Q: What surface of the target does the binder cover?

A: The target is Cas5, a type I-B CRISPR-associated protein from Caldicellulosiruptor. The binder, a nanobody, covers several loops and the helices and strands beside them, a largely nonpolar patch with some polar and charged side chains. Every structure and outcome here is computed, and none is measured.

Q: The target sequence is: MKVAVFDIKADFGFFGKFYSTSSPITYPFPPFPTIQGMVGAILGLDKKEYLDVLEYGKFRAGIRILTPVKKIRMGINHIDTKEGRWRPIKTKNRQPRTQMRFELLKDPCFRIYATHTSTNVFQKLVEFLQEHKSFFTLSMGLSEFLADFEFVGVFEAFEKDMPDDYVSLCTPIPLSYLDSKADTPLRIEAGKSYFKERMPLYMLRTREVIKYEDVIFEPTGKELLARPSSYVEVQNGENILLF

The starting nanobody is: QVQLVESGGGLVQAGDSLRLSCAASGRAGENDLDGWFRQALGKEREFVAVINLGGNFIYYTDSVKGRFTISRDNAKNTVYLQMNSLKPEDTAVYYCARINALFAPGIDNPNGVDYWGQGTQVTVSS

Computed backbone of the complex, before any changes:
């Protein structure tokens, strides 16, 4: 199969966990559904179109962390609406103490691997990436977080079964890829940190059910030595997981 | 299917206030944002404000900060936009929107909106 590879970066990113009832917090990297939305913006697809054209299974993507996941908190003043109460913030001697602290990614940079079962859709994506074109403005979760992208190339890629020896994976690893048959499917190495994040992987449009899975990643972007149940060998020298 | 129905638009003078309401046929999910976009004549639809189900995430476009307040009543599945100190530049059709934030290219990007209301006209005369 062919895989298009491009890097995205911004000064800030926010992939909000909007189910939180406390402070707004971010995913450490884009969820797969968010990558569908970003590619949709590049291609100029509206919401209905990219949910169909980039449907899970037709469109597959992977992500590599290229810069360390760095989380910062920023104060943003706005009116407190908790419990339905309205409180204007311009009251001089009674300034609202509410300062929304958003958890943001600082200097995020990610490599996106993208493939599609339709040669026509794939070729269109490649043309836009090669010409450094995006139909809609690309951002990292908020429109003020303008993203830039750099086309890396199109590569041949080969799907592989579980390897006999450890392979060095460039992407975060969903726990389902480490299930079962291998003895010690993830090799813990000195000088690496192993973080786990509950990530949304895909949504079944007809059921409106989000599939969540625990994903292991190295927050500085170091590769993980593993024997996954399957992986993709990219002819750029990278081994990845496609979601 | 979710239906969104706006109300409360009208013609007002500069400096006046209006309150828009958006009644939703279904409760927001944990990854949904509800909010408002607006479209002035001859312009593209632009972001105004969003709120999450819990009411603890609220985000405004810069031009309305301090003048507009978004809020919600989850018992009524209703989202409100209190618009104070209205200016002629606020003249637009105001659209209620629901966004599944996971699939959006950005939470303030109109291309990421899943459901639109029909729109309500707000006209601010000098």
């Amino acid at each position: 199969m062919k895989v298009a590879v491009f890097d995205i970066k911004a000064d800030f990113g926010f992939f909000g966990k909007f189910y939180s009832t406390s402070s707004p917090i971010t995913y450490p990297f884009p969820p797969f559904p968010t990558i569908q939305g970003m590619v949709g913006a590049i291609l100029g697809l509206d919401k209905k179109e990219y949910l169909d054209v980039l449907e899970y299974g037709k469109f597959r993507a992977g992500i590599r962390i290229l810069t360390p996941v760095k989380k910062i908190r920023m104060g943003i003043n706005h009116i407190d609406t908790k419990e339905g109460r309205w409180r204007p913030i311009k009251t001089k001697n009674r300034q609202p103490r509410t300062q929304m602290r958003f958890e943001l990614l600082k200097d995020p940079c990610f490599r996106i691997y993208a493939t599609h079962t339709s040669t026509n859709v794939f070729q269109k994506l490649v043309e836009f990436l090669q010409e450094h074109k995006s139909f809609f403005t690309l951002s990292m979760g908020l429109s003020e977080f303008l993203a830039d992208f750099e086309f890396v190339g199109v590569f041949e890629a080969f799907e592989k079964d579980m390897p006999d020896d450890y392979v060095s994976l460039c992407t975060p690893i969903p726990l389902s890829y480490l299930d079962s048959k291998a003895d010690t499917p993830l090799r813990i190495e000195a000088g690496k940190s192993y973080f786990k994040e509950r990530m949304p992987l895909y949504m079944l449009r007809t059921r409106e059910v989000i599939k969540y899975e625990d994903v292991i990643f190295e927050p500085t972007g170091k590769e993980l030595l593993a024997r996954p149940s399957s992986y993709v060998e990219v002819q750029n020298g990278e081994n990845i997981l496609l979601f | 299917q979710v239906q969104l129905v706006e109300s409360g638009g009208g013609l007002v003078q500069a400096g006046d206030s209006l309150r828009l309401s958006c009644a939703a046929s279904g409760r927001a999910g944990e990854n949904d944002l509800d909010g408002w976009f607006r479209q002035a004549l001859g312009k593209e639809r632009e972001f105004v404000a969003v709120i999450n189900l819990g009411g603890n995430f609220i985000y405004y476009t810069d031009s309305v900060k301090g003048r507009f307040t978004i809020s919600r009543d989850n018992a009524k599945n209703t989202v409100y936009l209190q618009m104070n100190s209205l200016k002629p530049e606020d003249t637009a059709v105001y659209y209620c929107a629901r966004i599944n934030a996971l699939f959006a290219p950005g939470i303030d990007n109109p291309n990421g909106v899943d459901y639109w209301g029909q729109g309500t006209q707000v006209t601010v005369s000098s």

How are the steps compared?

A: Each modifies the incumbent, the best design so far, and is judged against it. Numbering is sequential along each chain, with no antibody scheme.

Q: In the binder's CDR3, Leu102 rests on target Pro33, Pro200 and Ile210, with backbone hydrogen bonds to Thr34. Assume L102M is introduced. Is binding predicted to drop?

A: Yes, so leucine stays. Methionine keeps the Thr34 bonds and reaches target Pro31 and Met203, but leaves Ile210. Binder Ile107 also loses its backbone bond to target Gly141, which may contribute.

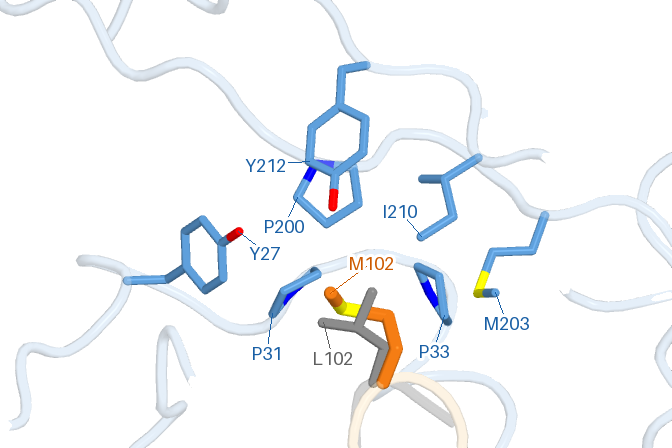
L102M near target Pro33, Pro200 and Met203, with the old side chain gray, the new one orange and target residues blue. Throughout, dashed lines are the polar contacts of just the one model drawn; some don't hold up in repeat predictions, and the text doesn't count them.

Q: CDR2's Asn56 bonds to the backbone of target Ser20 and Ser22, while CDR3's Phe103 lies against target Pro33, Leu51 and Met203. Does N56D/F103Y improve predicted binding?

A: No, it is on a par, and the incumbent stands. The binder shifts, aspartate keeps only the Ser22 bond, and tyrosine meets target Gly37 and Tyr50. Their separate effects are unknown.

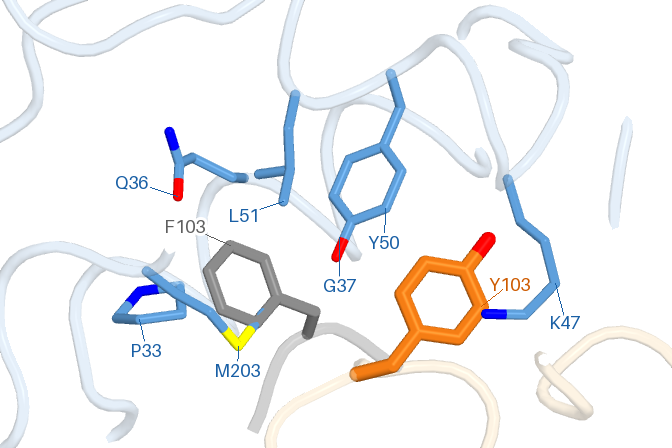
F103Y with target Pro33, Gly37, Tyr50 and Met203.

Q: CDR1's Leu33 touches target Phe18. Is L33V expected to keep, gain or lose binding?

A: It likely keeps it, and is not adopted. Valine still reaches Phe18, so a smaller nonpolar side chain appears sufficient.

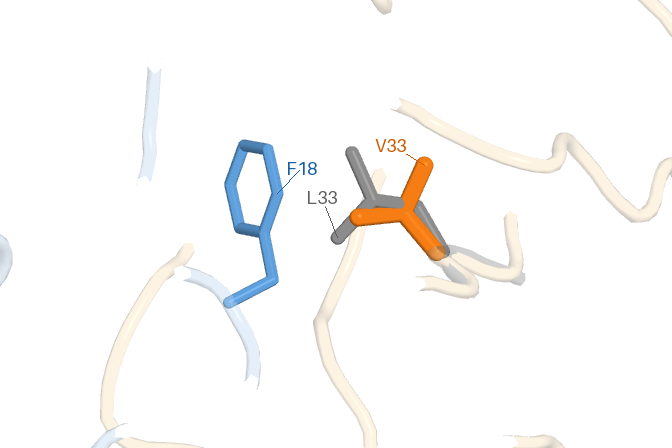
L33V beside target Phe18.

Q: CDR3's Asp108 leans on target Leu142 and hydrogen-bonds to the side chain and backbone of Ser143. Should D108Y be avoided?

A: Yes, predicted binding drops. The pose moves, the Leu142 contact goes, and only the binder's backbone bonds to Ser143. The compact carboxylate probably helps anchor the loop.

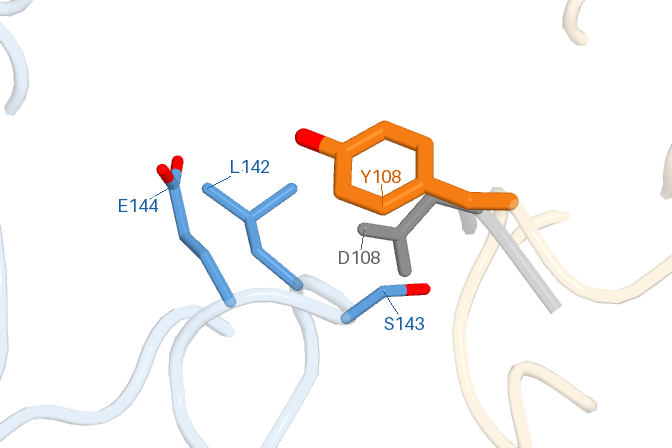
D108Y with target Leu142, Ser143 and Glu144.

Q: CDR2's Tyr59 touches target Leu142 and bonds to Glu144; CDR3's Asn111 touches target Phe136 and bonds to the Leu45 backbone. How is Y59F/N111H classified?

A: As affinity-enhancing in the prediction, making it the incumbent. Both hydrogen bonds vanish, while phenylalanine stays on Leu142 and histidine on Phe136. The contacts do not explain the gain, and neither replacement can be credited alone.

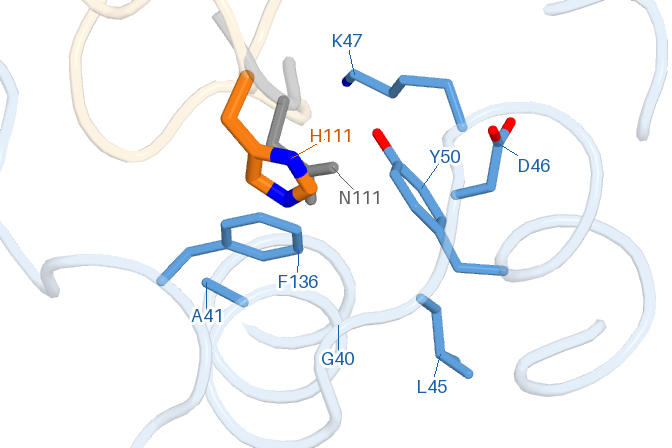
N111H with target Leu45, Lys47 and Phe136.

Q: CDR3's Val113 only grazes target Lys47. Does V113Q reduce predicted affinity?

A: Yes, sharply, so valine stays. No reliable bound arrangement emerges. So faint a contact cannot explain this; the longer side chain might disturb the loop's shape.

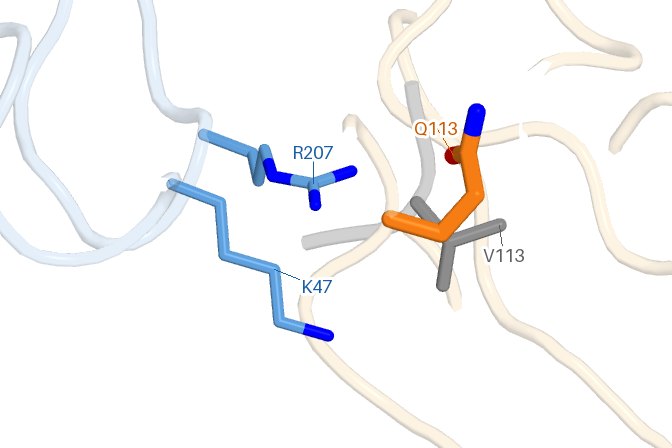
V113Q near target Lys47 and Arg207.

Q: Binder Leu102 now sits on target Pro33, Pro200 and Met203, still bonded to Thr34. With L102Y, is binding predicted to fall?

A: Yes, by a lot, and it is dropped. Tyrosine touches all these residues but loses the backbone bonds to Thr34, suggesting that packing cannot substitute for them.

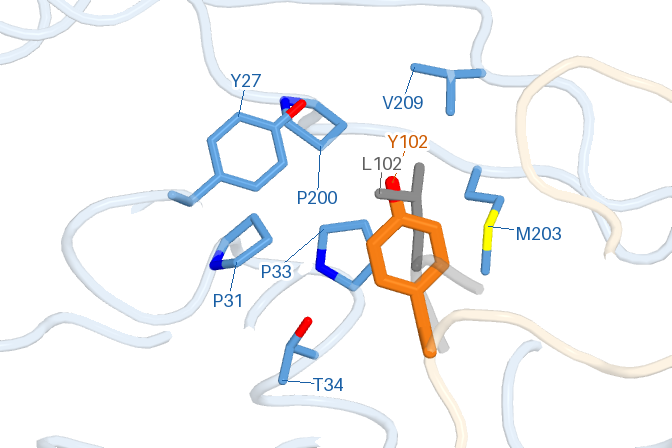
L102Y among target Pro33, Thr34, Pro200 and Met203.

Q: Binder Phe103 presses against target Pro33, Gln36, Tyr50, Leu51 and Met203. Does F103G improve modelled binding over the incumbent?

A: Yes, greatly, and it takes over. Glycine gives up that packing and bonds through its backbone to target Lys47, while binder Asn100 reaches target Arg207. Removing the ring may let CDR3 settle more comfortably.

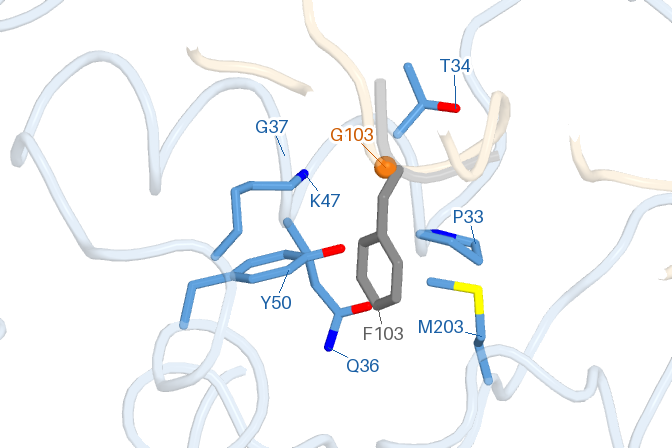
F103G with target Pro33, Lys47, Tyr50 and Met203.

Q: CDR1's Glu30 touches target Tyr19 and bonds to Tyr212; binder Asn56 bonds to the target backbone from Ser20 to Ser22. Should E30M/N56S keep, gain or lose predicted binding?

A: It likely keeps it, leaving the incumbent in place. Methionine trades the Tyr212 bond for a backbone bond to Tyr19, and serine bonds to Ser20 while touching Thr21. These contacts seem adaptable.

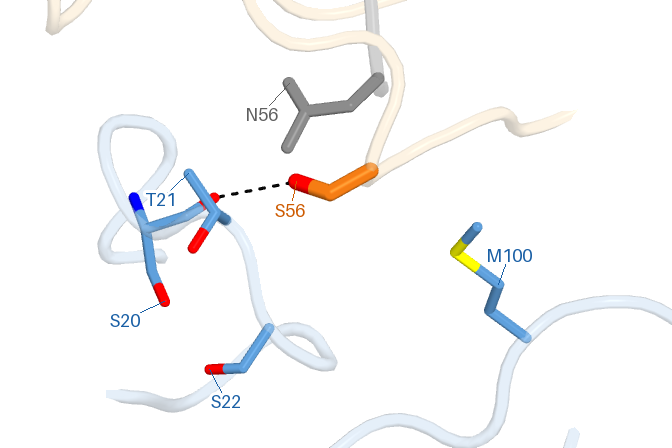
N56S beside target Ser20, Thr21 and Ser22.

Q: CDR3's Asp114 forms a salt bridge with target Arg207. Is D114N one to avoid?

A: Yes, predicted binding falls steeply. Asparagine only brushes target Lys47 and Arg207. It resembles aspartate in shape, so the missing negative charge is the likely cause.

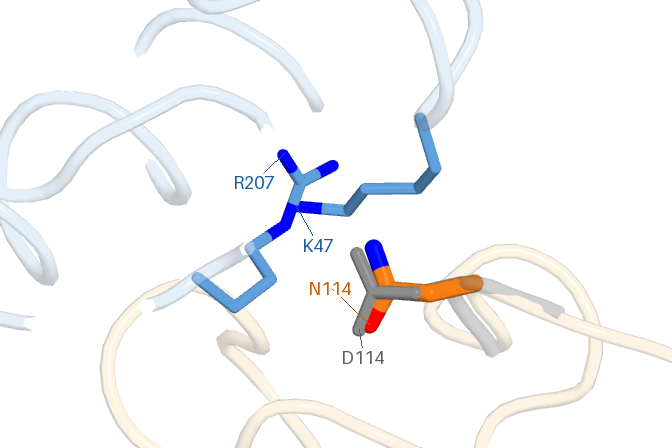
D114N with target Lys47 and Arg207.

Q: Binder Leu33 still rests on target Phe18. Is L33R predicted to be affinity-enhancing, affinity-reducing or neutral?

A: Strongly affinity-reducing, so it is discarded. No dependable pose is found. A long, charged side chain probably suits this aromatic spot poorly, whereas leucine and valine both fit.

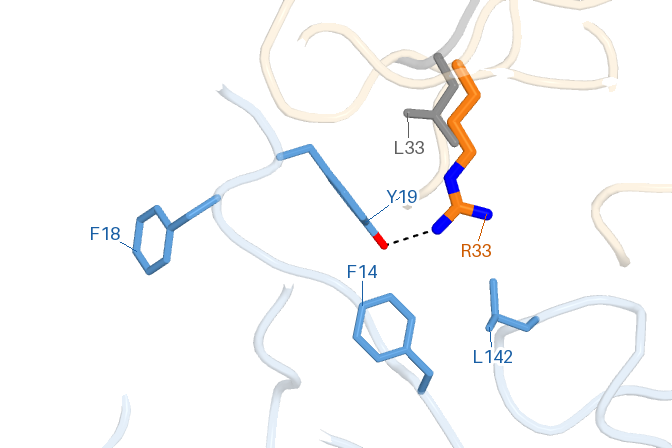
L33R near target Phe14, Phe18 and Tyr19.

Q: CDR3's Gly112 makes scant contact with target Lys47. Does G112F reduce computed affinity?

A: No, affinity seems to increase, and this becomes the incumbent. The ring lies against target Ala41, Lys47 and Phe136, probably covering nonpolar surface that glycine leaves open.

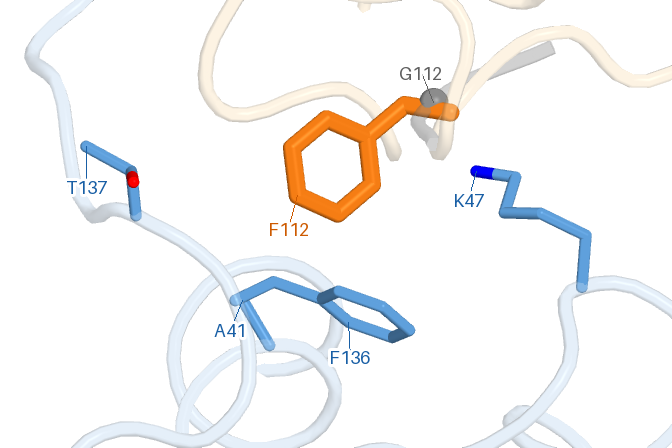
G112F with target Ala41, Lys47 and Phe136.

Q: Binder Leu102 retains its contacts with target Pro33, Thr34, Pro200 and Met203. Suppose L102W is introduced. Is binding predicted to drop?

A: No, it stays level, and leucine remains. Tryptophan keeps the Thr34 bonds, bonds to target Tyr27, and reaches Val209 and Tyr212. Size alone therefore seems not to explain tyrosine's result.

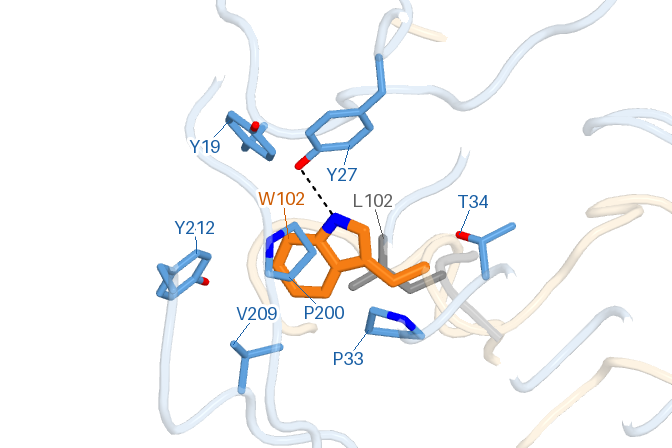
L102W among target Tyr27, Thr34, Val209 and Tyr212.

Q: In CDR2, Ile58 just skims target Phe102, and Phe59 touches target Ile76 and Leu142. Does I58Y/F59Y improve predicted binding?

A: No, it is comparable and is not carried forward. Binder Tyr58 meets target Met100, and Tyr59 touches target Asn77 and regains the Glu144 bond. Together these additions apparently bring little.

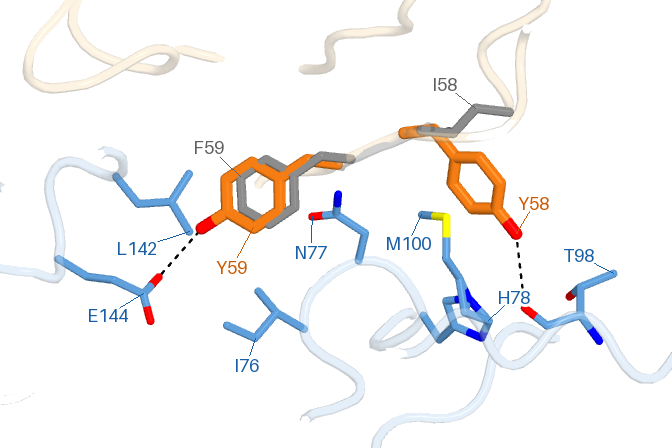
I58Y/F59Y with target Ile76, Asn77, Met100 and Glu144.

Q: Binder Val113 remains at the fringe of target Lys47. Is V113S expected to keep, gain or lose binding?

A: It likely keeps it, so the incumbent holds. Serine is equally peripheral. Its tolerance suggests that glutamine's trouble is length more than polarity.

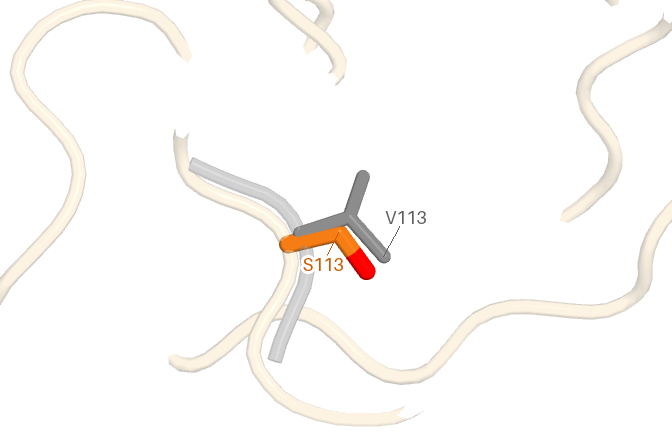
V113S, with no target residue close enough to be drawn.

Q: Binder Gly103 bonds through its backbone to target Lys47. Should G103F be avoided?

A: Yes, predicted binding declines. The restored ring contacts target Gln36, Gly37, Tyr50 and Met203, but the backbone bond goes, as does binder Asp114's salt bridge to Lys47. The ring may cost more in polar contacts than it returns in packing.

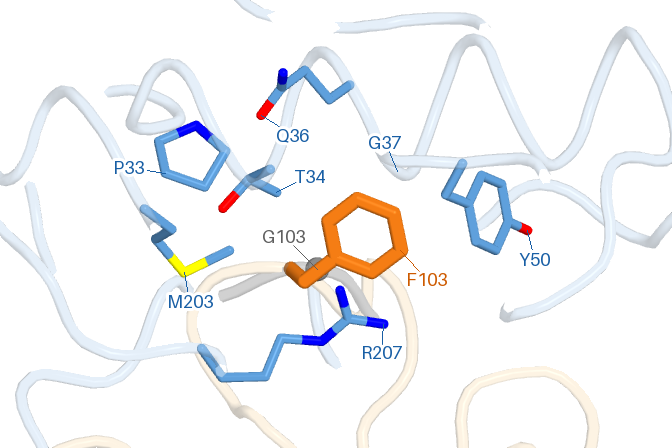
G103F with target Gln36, Gly37, Tyr50 and Met203.

Q: Binder Glu30 lies on target Tyr19, bonding to its backbone and to Tyr212. How is E30K classified?

A: As neutral for predicted affinity, so glutamate stays. Lysine preserves those contacts, suggesting that the sign of the charge matters little here.

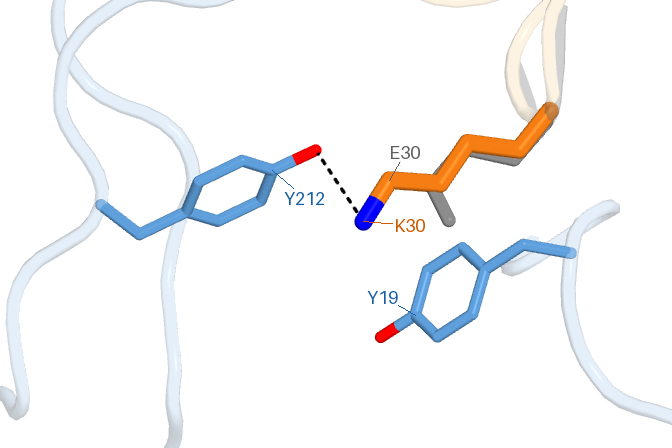
E30K beside target Tyr19 and Tyr212.

Q: Which design is best overall?

A: The one carrying Y59F/F103G/N111H/G112F. It is predicted to bind far better than the start, with a confidently modelled interface.

Its sequence is: QVQLVESGGGLVQAGDSLRLSCAASGRAGENDLDGWFRQALGKEREFVAVINLGGNFIFYTDSVKGRFTISRDNAKNTVYLQMNSLKPEDTAVYYCARINALGAPGIDNPHFVDYWGQGTQVTVSS

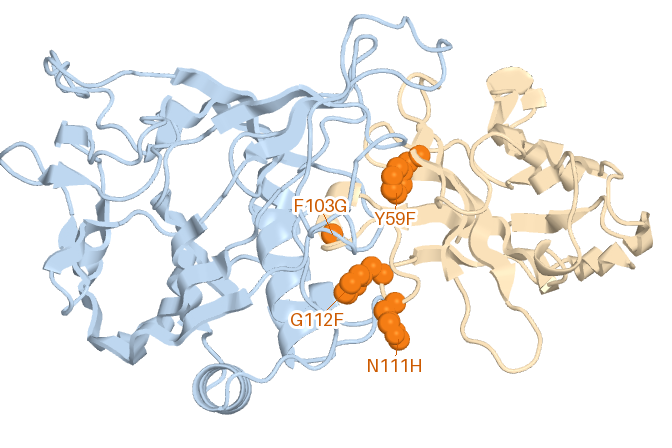
The final complex, with the target pale blue, the binder pale orange and side chains that differ from the start as orange spheres.

Q: What does this target want from a binder?

A: The predictions favor an interface carried largely by CDR3. Binder position 102 takes leucine or tryptophan, with its backbone bonded to target Thr34, and glycine suits 103. Aspartate is favored at 108, facing target Ser143, and at 114, facing target Lys47 and Arg207. Phenylalanine at 112 covers target Ala41 and Phe136. Target Phe18 is met by leucine or valine at binder position 33, and by binder Phe57, which is never varied. Binder Phe59 and His111 are supported only as a pair, while positions 30 and 56 appear tolerant.

The predictions disfavor arginine at 33, methionine or tyrosine at 102, phenylalanine at 103, tyrosine at 108, glutamine at 113 and asparagine at 114.